The target was 50S ribosomal protein L7ae from Bacillota.

Target sequence: MNHIYGTLGIAKAARKLVSGDLLIDAIAQKRVNLVIVCEDASDRTKKNIQNKCAHYLIPCHVYGTVAQMSAALSAHRVAVGIADQGFSKSILNSLKEVKV

Starting nanobody sequence, numbered sequentially: QVQLVESGGGSVQAGGSLRLSCAASGRTSGIYYMAWFRQAPGKERENVAVIDWSDGKTYYAESVKGRFTISRDNAKNTVYLQMNSLKPEDTAVYYCAAFARIGYYGDYDKYRLYWGQGTQVTVSS

Predicted starting complex, target first:
């Protein structure tokens, strides 16, 4: 079982995720600690989110597919912001372990 | 390391009740959240309930809200799922999960998600 998506599932249940129409504002207001964008999101969407995250100094990683993200969140989503330091650190550490 | 053992699954007619248990053992002092997930045939695994281990706050998926109750016994490191008013669409393998802090030295914020083996729940019409 994938640690990142299981963790996202718990974080969603605990009301610690921001997605959809609210995500860009949450990035601009620094209400999220980490943003994950799906690999198969459009290049325009990825660039827009990555640029916003860079501007507001929010860590942003490209990971997984829209299908996987949407299943984990029970909604069609191409990106998600994590509004919790514990969940964010866990996901970030898992992303680093995958790259090694 | 955290080991999780589920029990209490079985078959029941629609409208009935079941109570699942999940006993945690090993390095349980780092548990941050415990949760129940389920996976129906041909579907993705989904979260149904979560309990915050620090303050006892509970959270539920909309599909089970009002029918399922997650609870805990801290002395036994055990989480429960009371499932009432069961429906055929609740048929699934139910998995216990623990989100636990595992780092101590210099790796303070390392967390891991642990899974039980699952217990079958079957609700017949």
């Amino acid at each position: 079982m994938n640690h990142i998506y299981g963790t996202l599932g718990i974080a969603k249940a605990a009301r610690k995720l921001v997605s959809g129409d609210l995500l860009i504002d949450a990035i601009a207001q620094k209400r999220v600690n980490l943003v994950i964008v799906c690999e198969d999101a459009s290049d325009r969407t990825k660039k827009n989110i990555q640029n916003k995250c860079a501007h507001y100094l929010i860590p942003c990683h490209v990971y997984g597919t829209v299908a996987q993200m949407s299943a984990a969140l029970s909604a069609h989503r191409v990106a998600v912001g994590i509004a919790d330091q514990g969940f964010s650190k866990s996901i970030l550490n898992s992303l680093k372990e995958v790259k090694v | 390391q955290v080991q999780l053992v589920e029990s209490g699954g079985g078959s029941v007619q629609a409208g009935g009740s079941l109570r699942l248990s999940c006993a945690a053992s090993g390095r349980t002092s780092g548990i941050y959240y415990m949760a129940w997930f389920r996976q129906a045939p041909g579907k993705e695994r989904e979260n149904v309930a979560v309990i915050d281990w620090s303050d006892g706050k509970t959270y539920y998926a909309e599909s089970v809200k009002g029918r399922f109750t997650i609870s805990r016994d801290n002395a036994k490191n055990t989480v429960y799922l009371q499932m009432n008013s069961l429906k055929p669409e609740d048929t699934a393998v139910y998995y216990c999960a623990a989100f636990a802090r595992i780092g101590y030295y210099g790796d303070y914020d390392k967390y891991r998600l642990y899974w039980g083996q699952g217990t079958q729940v079957t609700v017949s019409s």

All structures and outcomes described here came from computational prediction, and none was measured experimentally.

The first candidate, Y33T/R112Y, was predicted to be a much worse binder. In the starting design, Y33 in CDR1 lay against target I10, A14 and F87, while R112 in CDR3 only grazed target H3. The candidate could not be placed reliably on the target. Threonine would cover much less of that nonpolar patch, although the two substitutions could not be judged separately.

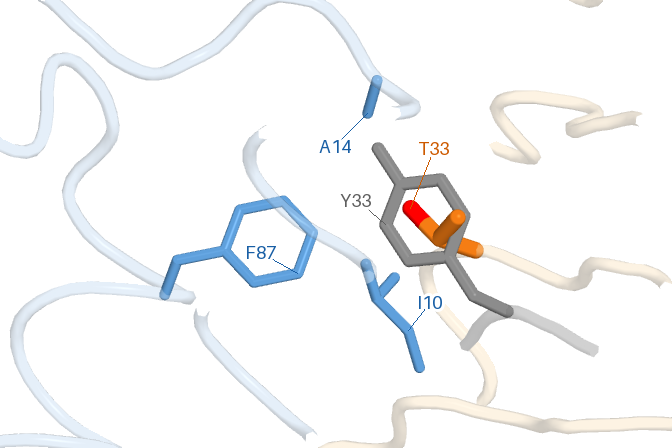
Y33T beside target I10, A14 and F87, with the old side chain in gray, the new one in orange and target residues in blue. Here and below, any dashes link polar atoms that lie close in one sampled model; some don't hold up in repeat predictions, and the text doesn't count them.

Y32F/Y33S was flagged as probably far looser than the parent sequence. Binder Y32 in CDR1 had made only marginal contact with target D84, and no dependable binding mode emerged for the candidate. Replacing the ring at 33 with a small, polar serine seemed the likelier cause, but a contribution from Y32F was not excluded.

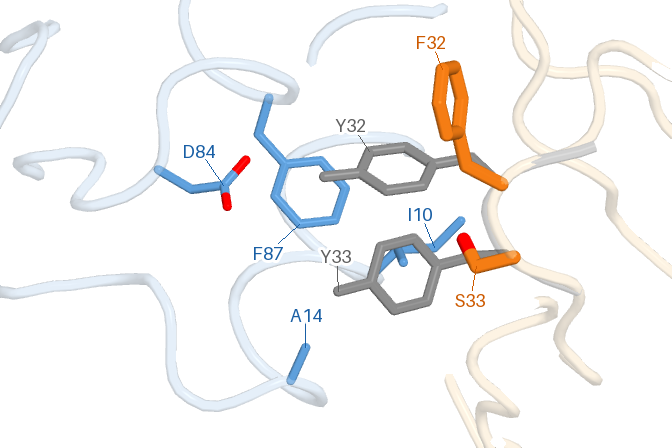
Y32F/Y33S laid onto the parent pose, with target I10, A14, D84 and F87.

Y33L was next made alone, and the predicted outcome was a steep decline in binding. The arrangement of the complex became uncertain. Leucine is nonpolar but shorter than tyrosine and branched, which suggested that hydrophobicity alone was insufficient against target I10, A14 and F87.

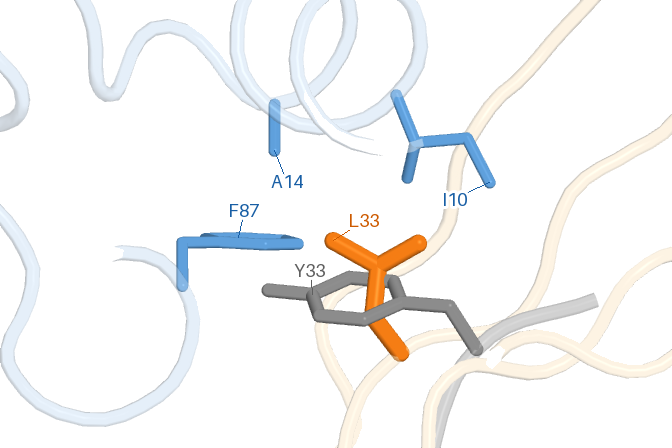
Y33L with target I10, A14 and F87.

For L113I, computed affinity decreased greatly relative to the parent sequence. Binder L113 in CDR3 had rested on G6 in the target's N-terminal helix, and the candidate had no trustworthy pose. Isoleucine branches closer to the backbone and may have fitted less well against the helix surface that glycine leaves open.

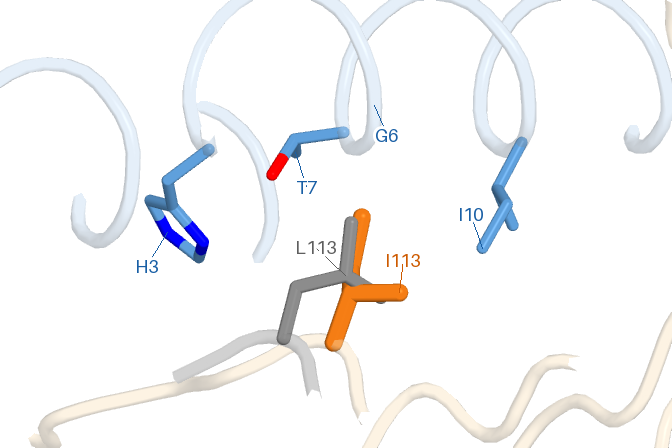
L113I with target H3, G6, T7 and I10.

In the D109N/L113Y candidate, the modelled association was much weaker than in the parent sequence. Binder D109 in CDR3 had formed a salt bridge with target K89, which neutral asparagine cannot reproduce, and tyrosine brought a polar hydroxyl to the position facing target G6. No binding geometry was established, and either substitution could have been responsible.

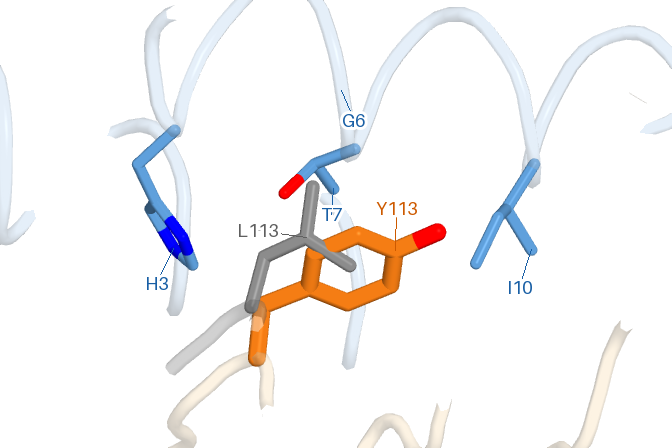
L113Y, one substitution of the pair, with target H3, G6, T7 and I10.

Put simply, V50W was expected to make the nanobody hold the target far less tightly. Binder V50 in CDR2 had fitted against target I10 and A13, whereas the candidate could not be positioned with confidence. The bulky indole probably needed more room than this close approach to the helix allowed.

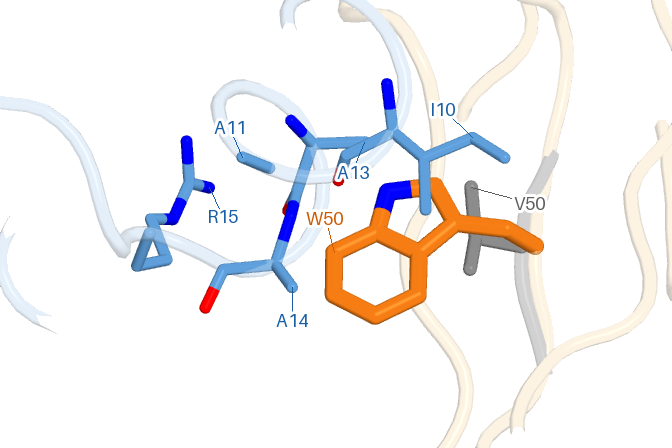
V50W laid onto the parent pose, with target I10, A11, A13, A14 and R15.

L113F gave a better predicted binder. Where leucine had reached only target G6, phenylalanine lay along H3, G6, T7 and I10. Binder framework residues F37 and W115 also gained contact with G6, while binder Y59 and K65 lost their proximity to target R15, relieving a like-charge pairing in the case of K65. A flat ring appeared well suited to the shallow surface around the glycine. This candidate became the parent sequence.

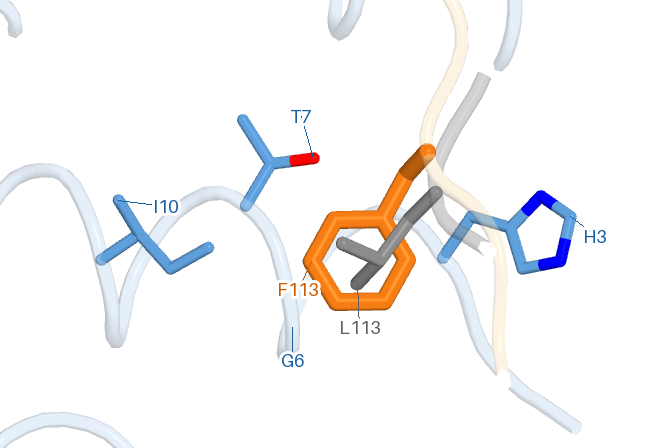
L113F with target H3, G6, T7 and I10.

F99Y was flagged as likely to bind far more loosely than the new parent. Binder F99 in CDR3 had sat between two target helices, touching T7 on one and G86, F87 and S90 on the other. The candidate yielded no credible pose, suggesting that the site had little tolerance for the added length or polarity of a hydroxyl.

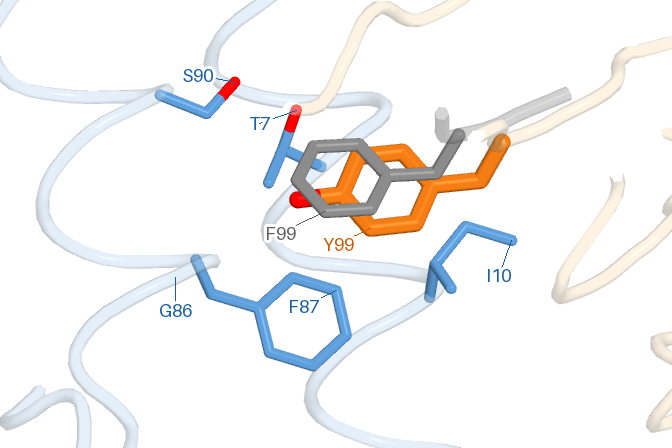
F99Y with target T7, I10, G86, F87 and S90.

Y33G/F113Y was then introduced, and the computed outcome was a sharp decline. Glycine removed the binder side chain covering target I10, A14 and F87, while tyrosine added a hydroxyl to the ring lying along H3, G6, T7 and I10. The binding mode was unresolved. Given the earlier results at 33, glycine could have sufficed to explain this, so little was learned about F113Y.

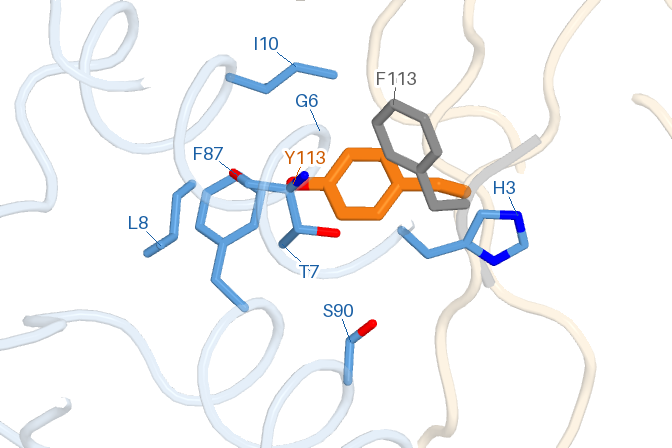
F113Y, one substitution of the pair, laid onto the parent pose with target H3, G6, T7, L8, I10, F87 and S90.

For Y111I/F113Y, predicted affinity fell far below that of the parent sequence. Binder Y111 in CDR3 had lain against target G86, K89 and S90, and the candidate again lacked a reliable placement. Isoleucine may have covered that helix less well than a ring. Tyrosine at 113 had again accompanied a large loss, but it was never tested alone.

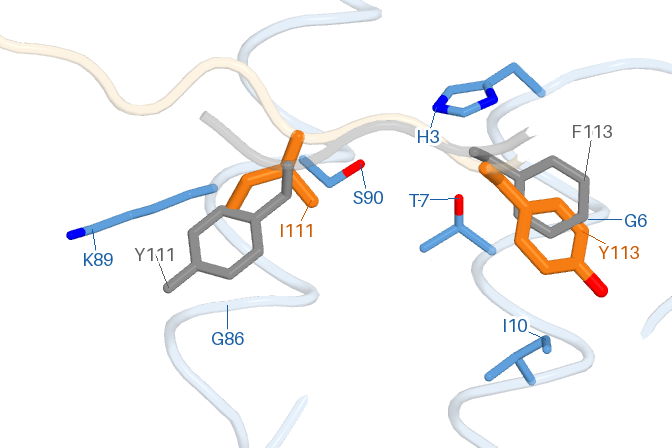
Y111I/F113Y with target H3, G6, T7, I10, G86, K89 and S90.

When Y33L was repeated in the F113 background, the modelled interaction was much weaker than in the parent sequence. As before, no convincing complex was obtained. The broader contact at 113 evidently did not compensate for losing the ring against target I10, A14 and F87.

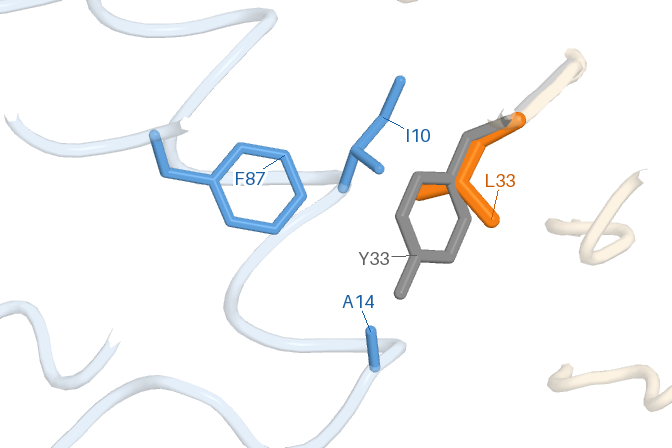
Y33L laid onto the parent pose, with target I10, A14 and F87.

Y33F was predicted to make the nanobody stick far less tightly. The substitution kept the ring that faced target I10, A14 and F87 and removed only its hydroxyl, yet the pose became uncertain. No hydrogen bond from Y33 to the target had been identified, so the contacts did not explain the loss. Aromatic character alone was apparently not enough.

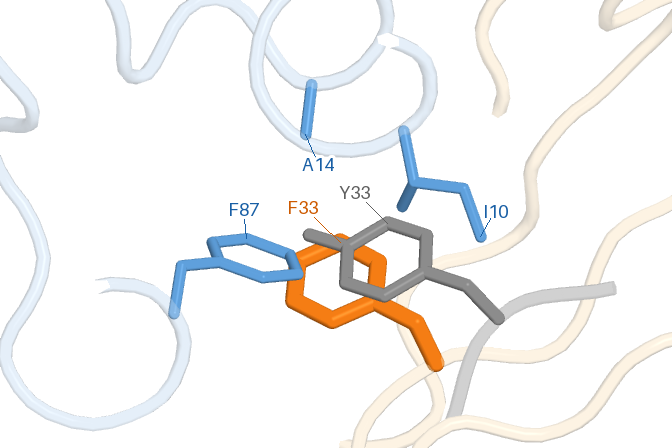
Y33F with target I10, A14 and F87.

V50I/Y111W produced a much worse binder in the prediction. It enlarged both the binder side chain facing target I10 and A13 and the one facing G86, K89 and S90. With no well-defined pose to inspect, crowding at either site remained a plausible but unconfirmed explanation.

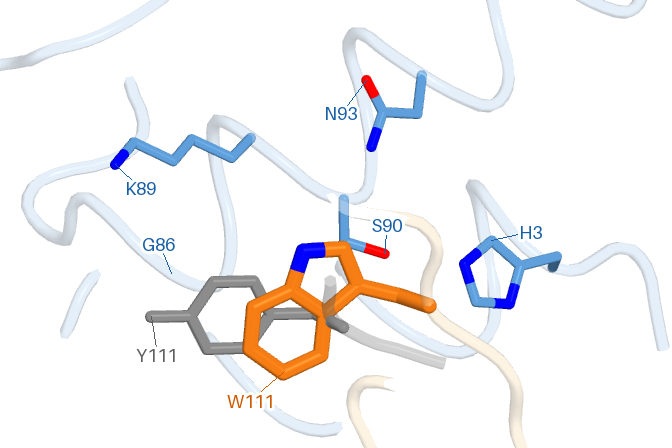
Y111W, one substitution of the pair, with target H3, G86, K89, S90 and N93.

F99P/Y111F was flagged as probably much looser than the parent sequence. Proline removed the binder ring between target T7 and F87 and would also constrain the CDR3 backbone, while phenylalanine removed the hydroxyl from the ring beside G86, K89 and S90. The complex could not be modelled with confidence. Proline was the more drastic change, but its effect was not isolated.

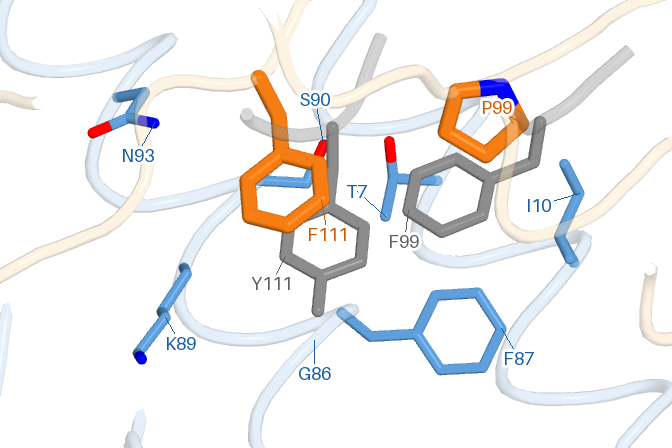
F99P/Y111F with target T7, I10, G86, F87, K89, S90 and N93.

Y32G/Y59D followed, and the predicted outcome was a large improvement. In CDR2, binder Y59 had touched target A13 and A14, whereas D59 kept the A13 contact and formed a salt bridge with K12. Binder G32 made no consistent target contact, giving up only a marginal one with D84. Elsewhere, binder N47 gained a backbone-to-backbone hydrogen bond with target A71, F99 reached I10 and Y108 reached Q85, while E44 lost contact with A71. The new charge pair offered a natural explanation, although glycine might also have helped by letting CDR1 adjust. Both substitutions were carried forward.

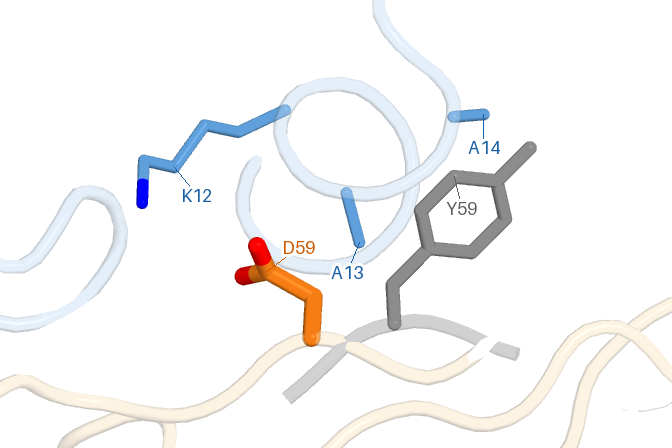
Y59D, one substitution of the pair, with target K12, A13 and A14.

For F99Y/Y111W, computed affinity was greatly decreased relative to the updated parent. Binder Y99 kept contact with target I10 and F87, reached H3 and hydrogen-bonded to S90, but lost T7. Binder W111 left target G86 and only brushed H3 and S90. Binder F37 and W115 lost G6, and F113 lost H3, although E44 regained A71 and N47 gained a hydrogen bond to the G9 backbone. The larger rings appeared to disturb packing along the N-terminal helix by more than the new hydrogen bonds could repay.

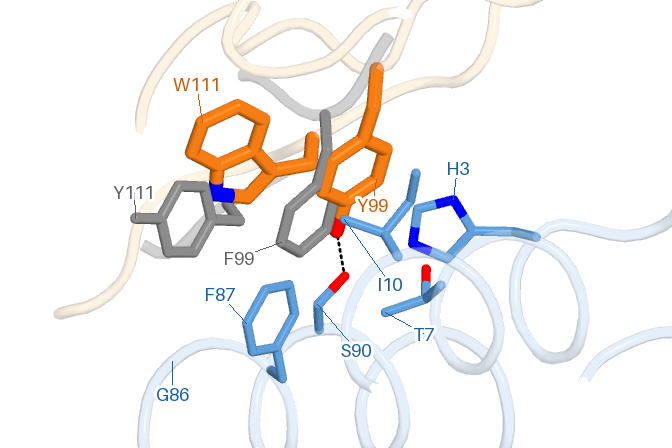
F99Y/Y111W with target H3, T7, I10, G86, F87 and S90.

In the D59G candidate, binding was predicted to be far weaker than in the parent sequence. The binder side chain that had paired with target K12 and touched A13 was removed, and no secure pose remained. This supported a substantial role for the aspartate, though glycine could also have loosened the local backbone.

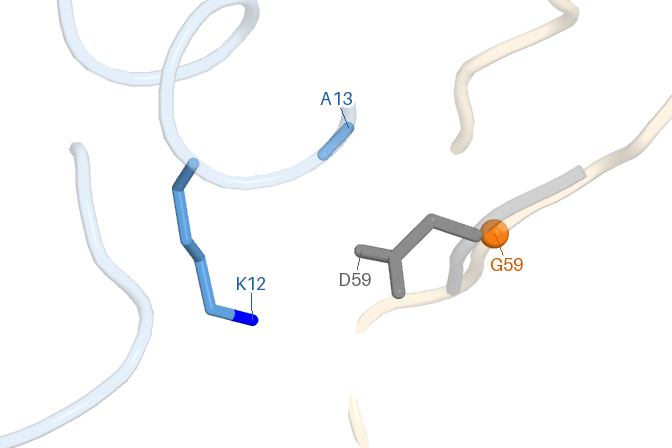
D59G laid onto the parent pose, with target K12 and A13.

Y33W/Y105S was expected to make the nanobody grip the target more tightly. Binder W33 contacted the same target residues as tyrosine, I10, A14 and F87, possibly covering them more fully. In CDR3, Y105 had touched target K89 and hydrogen-bonded to N93, whereas S105 had no persistent contact. Binder N47 gained hydrogen bonds to the backbones of target G9 and A72 and settled against A72. The gain could not be assigned to either substitution alone, and both were retained.

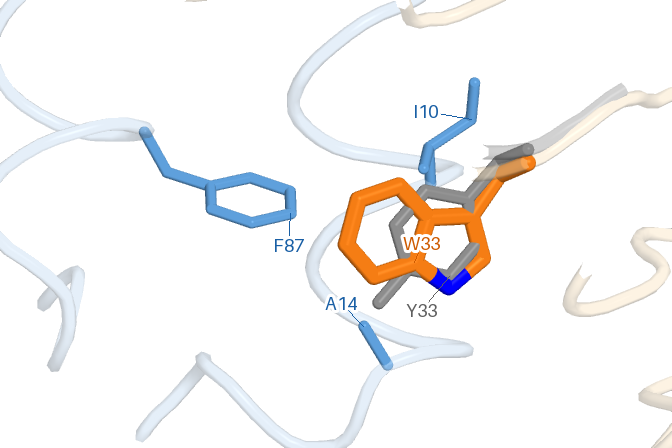
Y33W, one substitution of the pair, with target I10, A14 and F87.

This candidate, Y32G/Y33W/Y59D/Y105S/L113F relative to the start, was the best overall. It was predicted to bind far better than the starting design, with a confidently modelled interface.

Final sequence: QVQLVESGGGSVQAGGSLRLSCAASGRTSGIGWMAWFRQAPGKERENVAVIDWSDGKTDYAESVKGRFTISRDNAKNTVYLQMNSLKPEDTAVYYCAAFARIGYSGDYDKYRFYWGQGTQVTVSS

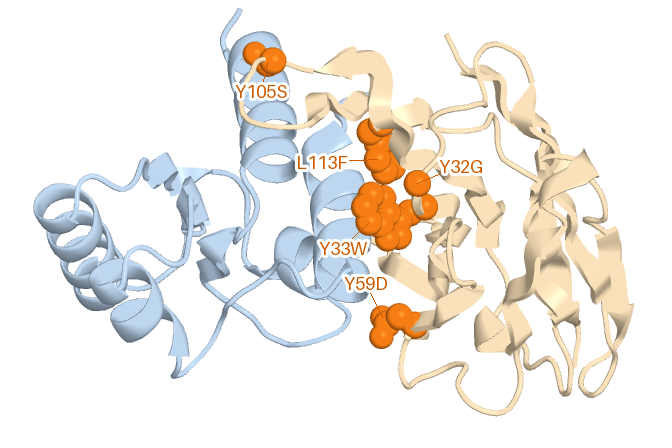
The final complex, with the target in pale blue, the binder in pale orange and side chains differing from the start as orange spheres.

Taken together, the predictions favored aromatic coverage of the target's N-terminal helix and the neighboring surface around F87. Binder position 33 preferred tyrosine or, as tested alongside Y105S, tryptophan against target I10, A14 and F87. Phenylalanine was favored at 113, along target H3, G6, T7 and I10, and at 99, among T7, I10, F87 and S90. Valine at 50 and tyrosine at 111 were best left in place, although 111 was varied only in combination. Around this core, the predictions favored aspartate at 59 opposite target K12, and the final model included hydrogen bonds from binder framework residue N47 to the target backbone at G9, A71 and A72. The changes to avoid, on these predictions, were smaller side chains at 33 (even phenylalanine), isoleucine at 113, tyrosine at 99, tryptophan at 50 and glycine at 59. Tyrosine at 113 and tryptophan at 111 also appeared only in poorly predicted candidates, but always with another substitution.